Designing a minibinder against a Pseudomonas phage NinX family protein

The binder covers a surface of strands and loops on its target, a NinX family phage protein from Pseudomonas. This surface includes residues from both ends of the chain and mixes nonpolar, aromatic and charged side chains.

Target sequence: MGQKAVGIEELEGWWIDYVVGQQVCDRKPHILWAAGGAGIIHLKFQERNSEAVEFHPSTRWADGGPLLEQFNISLKCDGVSGWTASVEGGKSWSDFFPLRAAMLALIASKIEGDCYIPTYK

The starting design is a 66-residue helical minibinder with no reliably predicted position on the target.

Starting sequence: SYSFFDDYDEEDLDDYEFLLGEHFEEQLEQLEENGGSLEDYEEAVEYNVDVYQEIQRARARVRARQ

In silico complex, binder last:
């Protein structure tokens, strides 16, 4: 498999959604590649349906909100710097967007090293 | 070109193949609605055929290991 090792601070865009999917779902996340090489992440949650569905936890509250509750993710508005998120007992992570901060904090609570991202080519 | 199928099992490949078909249909609908060029259609077809072939190769490898 072609992979790229990146630190959590280097995650951006759909990479965040992919890594979150790896941590929260028993089945592998599926990547469908949009024009321009952006990935669209799909997950199959056993309890919800028999088909994989789009998964955008870093940009859609419907997808990310349940994870905040499930993993007890705290969010704080920092004013000028955006948002800071933390998981109980874990490091804080900041981003201009609240869901991105939350998902990065979630990833950091699960992974103690580099993240591995599939490469398009 | 799609090495990330290397650790997929047959259920994962079946799921992905279904998603690919749905994705392809959506691509075609968007091209029709937005007035896509012949090159746009050809690119979408070529991409989806390539990925479909990689799925079948991965499926064959999984079955050979069982």
């Amino acid at each position: 498999m072609g992979q790229k090792a990146v630190g959590i601070e280097e995650l951006e865009g759909w990479w965040i959604d992919y890594v979150v999917g790896q941590q929260v779902c028993d089945r592998k996340p599926h990547i469908l590649w949009a024009a321009g090489g952006a990935g669209i992440i799909h997950l199959k949650f056993q309890e919800r349906n028999s088909e994989a569905v789009e998964f955008h936890p870093s940009t859609r509250w419907a997808d990310g909100g349940p994870l905040l509750e499930q993993f007890n993710i705290s969010l704080k508005c920092d004013g000028v710097s955006g948002w800071t998120a933390s998981v109980e007992g874990g490091k804080s992570w900041s981003d201009f967007f609240p869901l991105r901060a939350a998902m990065l904090a979630l990833i950091a609570s699960k992974i103690e090293g580099d993240c591995y991202i599939p490469t398009y080519k | 070109s799609y090495s990330f199928f290397d650790d997929y099992d047959e259920e994962d490949l079946d799921d992905y193949e279904f998603l690919l078909g749905e994705h392809f249909e959506e691509q075609l609908e968007q091209l029709e609605e937005n007035g896509g060029s012949l090159e746009d259609y050809e690119e979408a077809v070529e991409y989806n055929v390539d990925v479909y072939q990689e799925i079948q190769r991965a499926r064959a490898r999984v079955r050979a290991r069982q």

All structures and outcomes here are predictions from a structural model, and none has been checked by measurement. Each variant is compared with its parent, the best design so far, and substitutions always refer to the binder.

1. Q: What does Y2N do in the binder's N-terminal loop? A: The variant scores about level with the parent, which is retained. The model cannot place the binder reliably with either tyrosine or asparagine here, so there are no dependable contacts to compare.

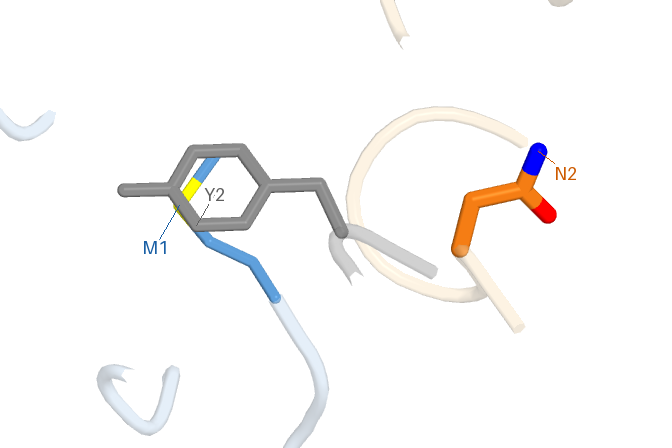
Y2N near target Met1, with the old binder laid onto the new pose; in close-ups the old side chain is gray, the new one orange and target residues blue. In every panel, a dashed line is a polar contact in that particular model; the description keeps to bonds found in a majority of the models.

2. Q: How does L19E, in the first helix, fare? A: It scores below the parent and is dropped. A charged side chain replaces a nonpolar one, but neither design docks convincingly, so contacts cannot explain the decline.

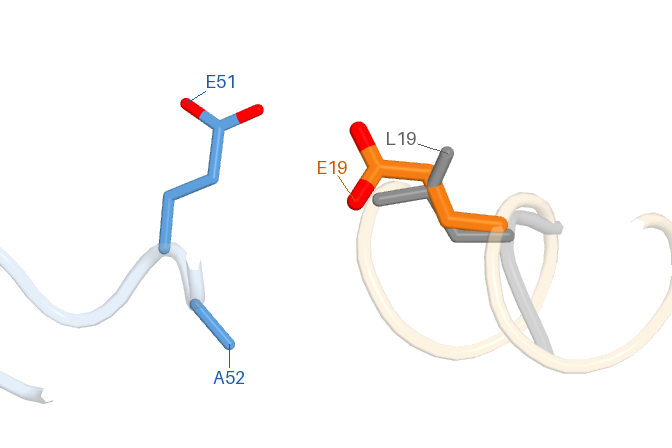
L19E near target Glu51 and Ala52, with the old binder laid onto the new pose.

3. Q: What about L19I at the same position? A: The score is about unchanged, and the parent stays. Isoleucine preserves the size and nonpolar character of leucine, and the binder's placement remains uncertain.

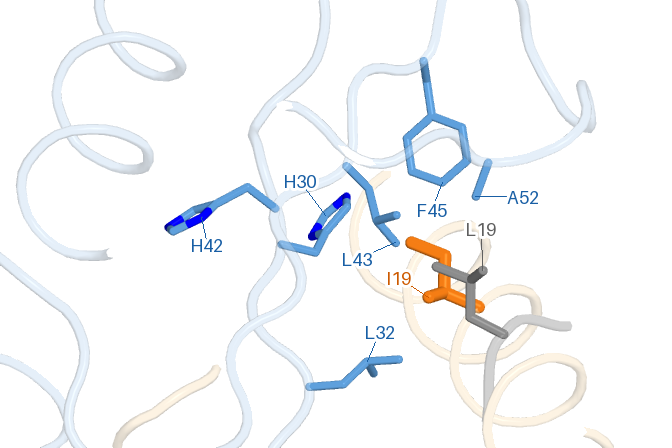
L19I with target His30, Leu32, His42 and Ala52.

4. Q: What follows from Y47F, in the second helix? A: This variant roughly ties with the parent and is not kept. The ring loses its hydroxyl, but without a settled interface in either design, the tie says little about that group's value.

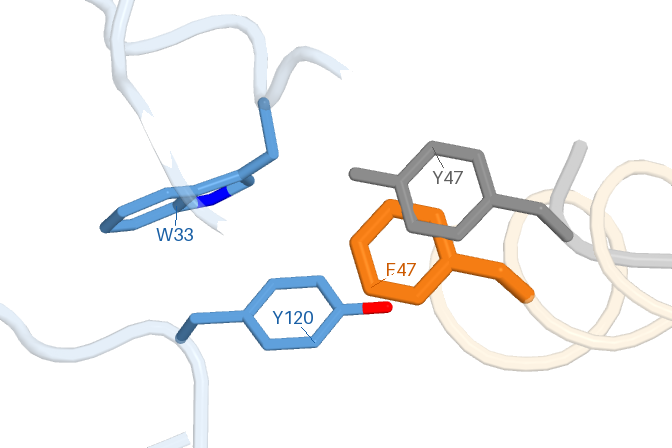
Y47F beside target Trp33 and Tyr120.

5. Q: How does S3D, in the N-terminal loop, compare? A: It scores far above the parent and is carried forward. The binder now has a defined position on the target, yet its Asp3 makes no consistent contact there. Aspartate may favor a loop shape suited to docking, though the contacts do not establish a cause.

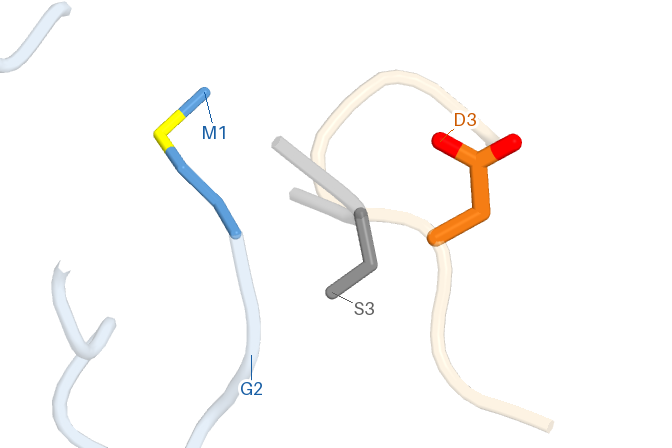
S3D near target Met1 and Gly2.

6. Q: What happens with D12I, in the first helix? A: The variant is far inferior by the score and is discarded. Binder Asp12 forms a salt bridge with target Arg27, whereas the isoleucine variant has no dependable placement. A nonpolar side chain cannot pair with arginine's positive charge, which suggests that this bridge helps to locate the helix.

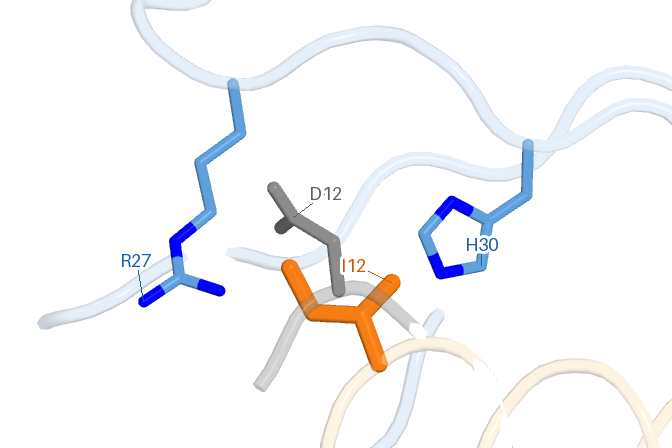
D12I with target Arg27 and His30.

7. Q: What does Y47F do now that the parent carries S3D? A: It scores far below the parent, so tyrosine stays. Both rings rest against target Trp33 and Tyr120, but only binder Tyr47 hydrogen-bonds to the Trp33 backbone. Elsewhere, binder Tyr2 loses target Met1, while binder Phe4 and Asp7 lose their packing and salt bridge, respectively, with target Lys28. The hydroxyl appears to matter once there is a defined interface to support.

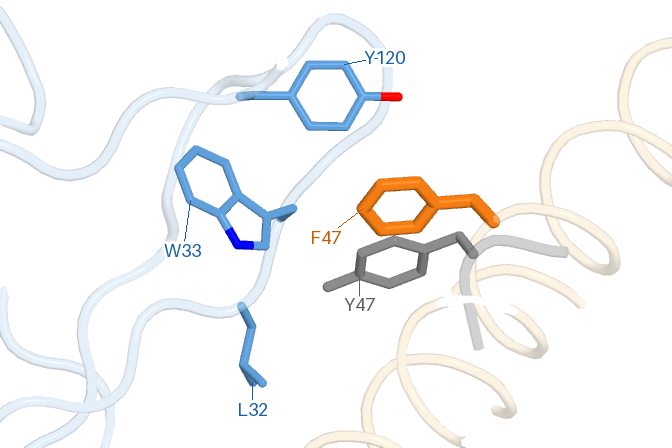
Y47F with target Leu32, Trp33 and Tyr120.

8. Q: How does Y2H fare in the N-terminal loop? A: By the score it is far inferior, and it is dropped. Binder Tyr2 lies along target Met1, Gly2 and Gln3, whereas histidine only grazes Gln3. Binder Glu54 gains contact with target Met1, but the salt bridge from binder Asp7 to target Lys28 disappears. The smaller, more polar ring probably covers the target's N-terminus too poorly.

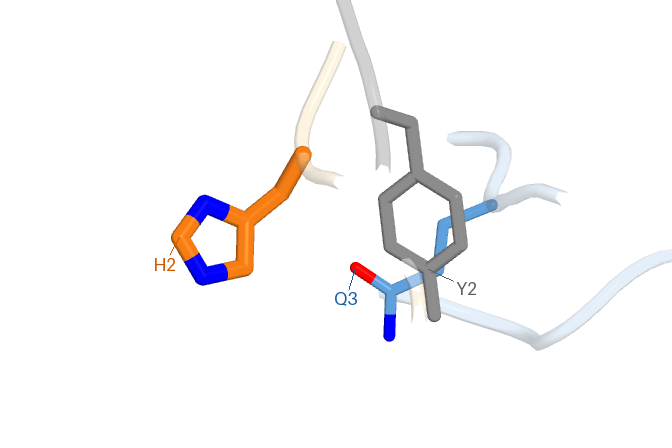
Y2H near target Gln3, with the old binder laid onto the new pose.

9. Q: What is the effect of L19I on the S3D parent? A: The variant scores far below it and is set aside. Isoleucine keeps leucine's contacts with target His30, Leu32, His42 and Ala52 and adds Lys44, but the binder shifts. New contacts include a salt bridge from binder Asp15 to target Arg27, while binder Tyr2 loses target Met1 and binder Phe4 loses target Lys28. Branching closer to the backbone may reseat the docked helix at the loop's expense.

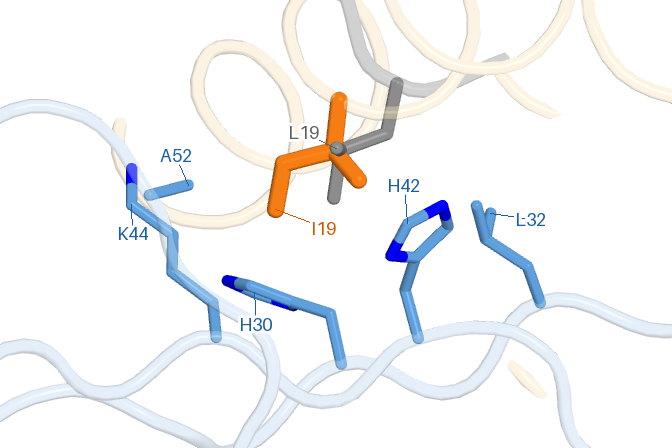
L19I among target His30, Leu32, His42, Lys44 and Ala52.

10. Q: What comes of F4I, in the N-terminal loop? A: It scores about the same as the parent, which stays. Binder Phe4 touches target Met1, Lys28, Ile31 and Pro118 and hydrogen-bonds through its backbone to Lys28; isoleucine retains only Met1. Binder Tyr2 also loses that methionine. Gains elsewhere may compensate, as binder Asp50 forms a salt bridge with target Lys121 and binder Val51 reaches target Met1.

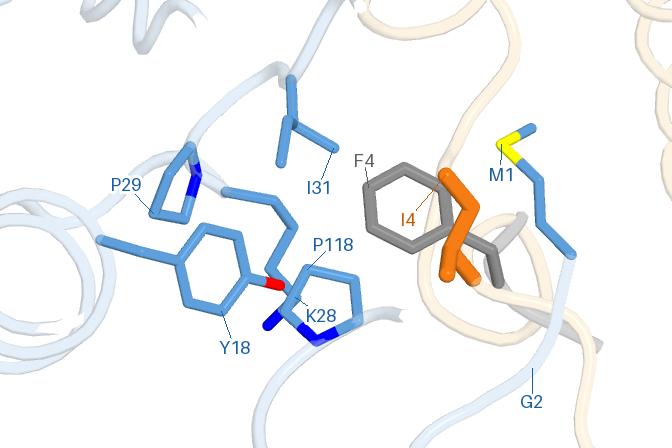
F4I with target Met1, Lys28, Ile31 and Pro118.

11. Q: How does L20A, in the first helix, compare? A: It is far inferior by the score and is not kept. Binder Leu20 sits against target Leu32, which alanine scarcely reaches. The binder moves, and its Tyr2 trades contact with target Met1 and Gly2 for a backbone hydrogen bond with Gln3. Contacts around target Lys28 also rearrange. Leucine's nonpolar bulk probably helps to hold the helix in position.

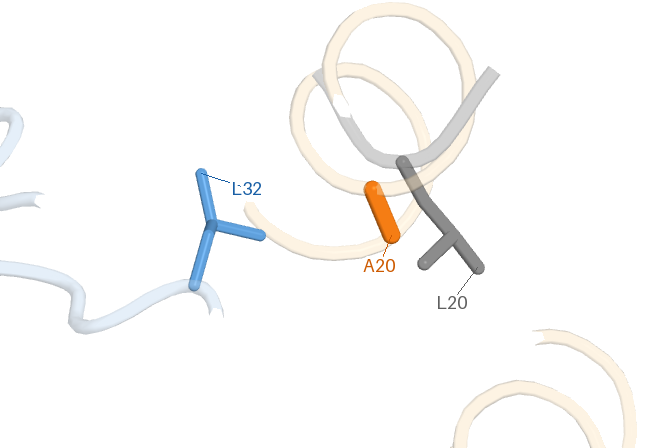
L20A opposite target Leu32.

12. Q: What does F4S do in the N-terminal loop? A: This variant scores far below the parent and is discarded. Phenylalanine nestles among target Met1, Lys28, Ile31 and Pro118, but with serine the binder can no longer be placed reliably. Since isoleucine is tolerated, the position seems to need some nonpolar bulk, though not necessarily a ring.

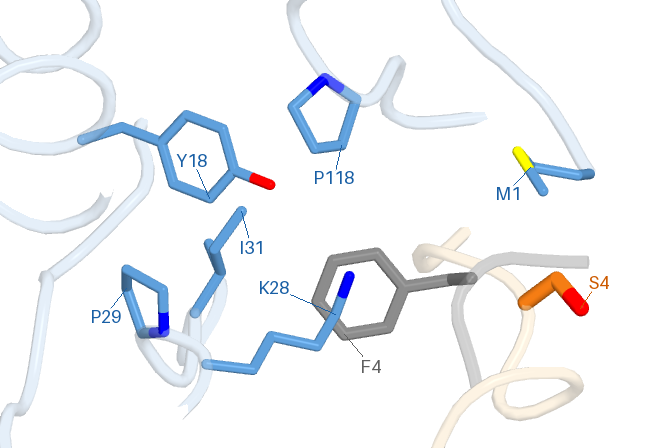
F4S with target Met1, Lys28, Ile31 and Pro118.

13. Q: And what of F4Y? A: It is superior by the score and joins S3D in the parent. Tyrosine preserves phenylalanine's contacts, touches target Tyr18, and adds hydrogen bonds to the backbone of target Pro29 and Ile31. The likely advantage is that the ring fills the same space while its hydroxyl satisfies nearby polar backbone groups.

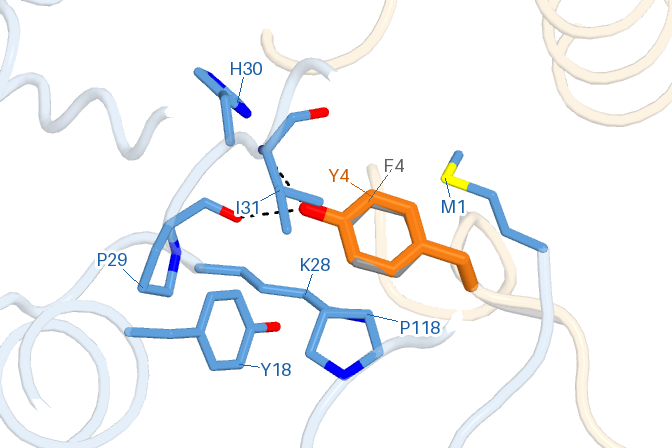
F4Y with target Met1, Tyr18, Lys28, Pro29, Ile31 and Pro118.

14. Q: What happens with D15E, in the first helix? A: The variant scores above the parent and replaces it. Binder Asp15 contacts target Lys44 and forms a salt bridge with it. Glutamate keeps that pairing, adds a bridge to target Arg27, hydrogen-bonds to target His30, and lies against His30 and Ala52. Its extra methylene plausibly supplies the reach. Among other adjustments, binder Tyr2 gains target Pro118, binder Tyr4 loses target Tyr18, and binder Asp9 gives up its bridge to Arg27.

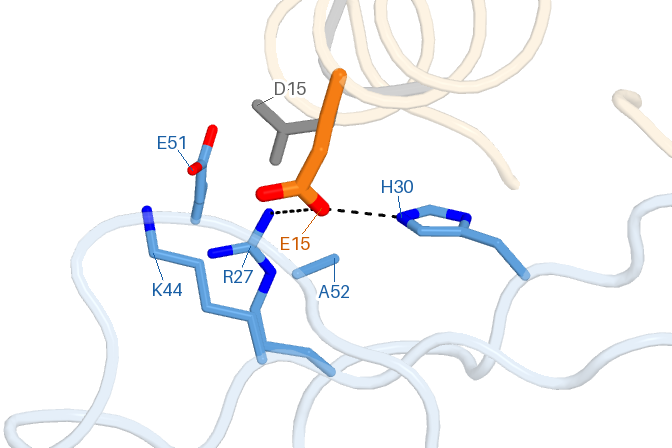
D15E with target Arg27, His30, Lys44 and Ala52.

15. Q: How does Y2S fare on this parent? A: It scores far below the parent and is dropped. Binder Tyr2 now spans target Met1, Gly2, Gln3 and Pro118, while serine merely brushes Gln3. Serine also has a hydroxyl, so the loss probably reflects the missing ring and its reach.

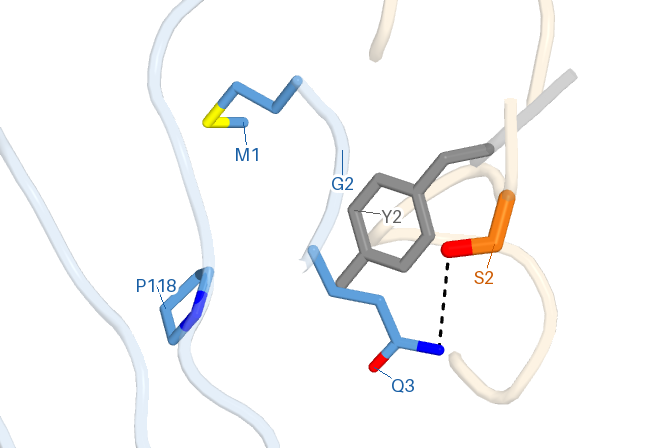
Y2S with target Met1, Gly2, Gln3 and Pro118.

16. Q: What follows from H23Y, in the first helix? A: The result is far inferior by the score, so histidine stays. Binder His23 leans on target Leu32 and hydrogen-bonds to the backbone of target Trp33. Tyrosine gives up those interactions and meets target Ala34 instead. Its longer side chain apparently cannot put a polar group where histidine does.

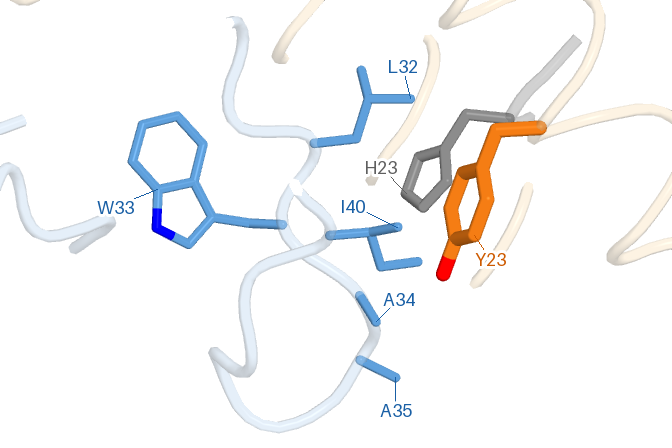
H23Y near target Leu32, Trp33 and Ala34.

17. Q: What does Y2N do in the S3D+F4Y+D15E parent? A: It scores far below that parent and is not adopted. Tyrosine's packing against target Met1, Gly2, Gln3 and Pro118 gives way to a backbone-to-backbone hydrogen bond with Gln3. Binder Tyr4 and Phe5 gain interactions with target Met1, but binder Glu15, Leu19 and Val51 lose target Ala52, Leu32 and Met1, respectively. The large ring seems important in a docked binder, a role the starting design probably could not reveal.

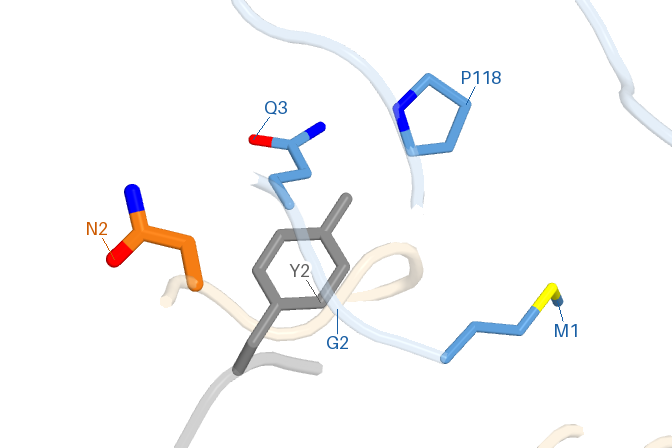
Y2N with target Met1, Gly2, Qln3 and Pro118.

18. Q: How does F5Y, in the N-terminal loop, compare? A: By the score it is far inferior, and the parent is retained. Binder Phe5 makes only glancing contact with target Met1, yet adding a hydroxyl leaves the whole binder's placement uncertain. So slight a contact does not explain so large a loss.

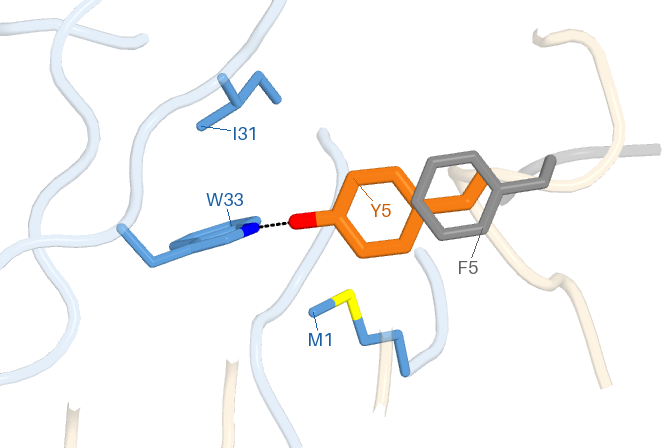
F5Y near target Met1, Ile31 and Trp33.

19. Q: What is the effect of L20K, in the first helix? A: The variant scores far below the parent and is discarded. Leucine rests on target Leu32, whereas with lysine no convincing docking emerges. Lysine is long but brings a charge to a nonpolar contact. Together with L20A, this suggests that both size and hydrophobicity matter here.

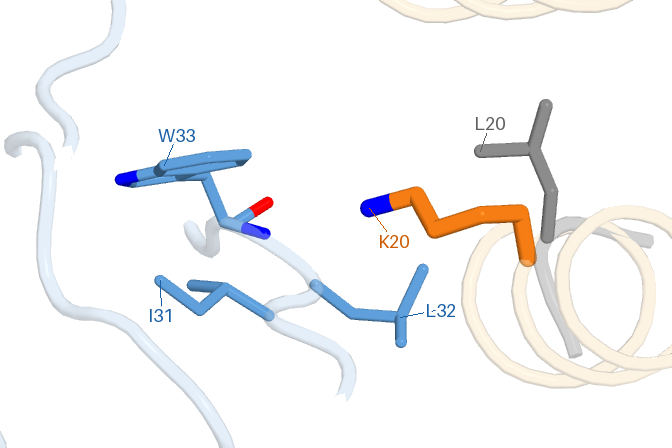
L20K near target Ile31, Leu32 and Trp33, with the variant laid onto the earlier design's pose.

The best design overall is S3D+F4Y+D15E. It scores far above the starting design, and its interface is predicted with confidence.

Final sequence: SYDYFDDYDEEDLDEYEFLLGEHFEEQLEQLEENGGSLEDYEEAVEYNVDVYQEIQRARARVRARQ

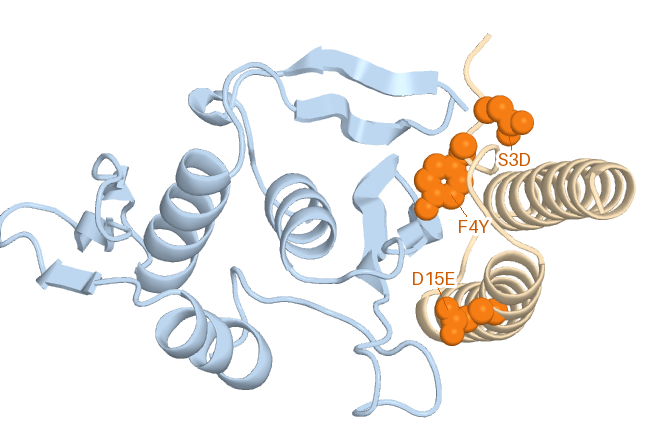
The whole final complex, with the target pale blue, the binder pale orange and the side chains changed by S3D+F4Y+D15E as orange spheres.

Against this target, the predictions favor an aromatic binder loop over target Met1 and Pro118. Binder position 2 does best with tyrosine, well ahead of histidine, serine or asparagine once the binder is docked. Position 4 appears to need bulk and prefers tyrosine, which in the final design hydrogen-bonds to the backbone of target Ile31. Aspartate is favored over serine at position 3, and phenylalanine over tyrosine at position 5, although direct contacts explain neither preference.

Opposite the target's basic residues, the predictions favor acids with enough reach. Binder Asp12 pairs with target Arg27, and binder Glu15 spans target Arg27 and Lys44. Binder Asp7, Glu11 and Asp50 also form modelled salt bridges, with target Lys28, Arg27 and Lys121 respectively, but no variant tests them. Binder Tyr8 and Tyr16, which meet target His30, are likewise untested.

Along the target strand from His30 to Trp33, the predictions favor leucines at binder positions 19 and 20 to cover target Leu32, with binder His23 and Tyr47 hydrogen-bonding to the target backbone at Trp33. They argue against charging either leucine position, shortening position 20, or making position 12 nonpolar. Even modest-looking substitutions such as L19I, H23Y and Y47F are best avoided in the docked design, where the predicted fit seems to depend on exact shape and well-placed hydrogen bonds.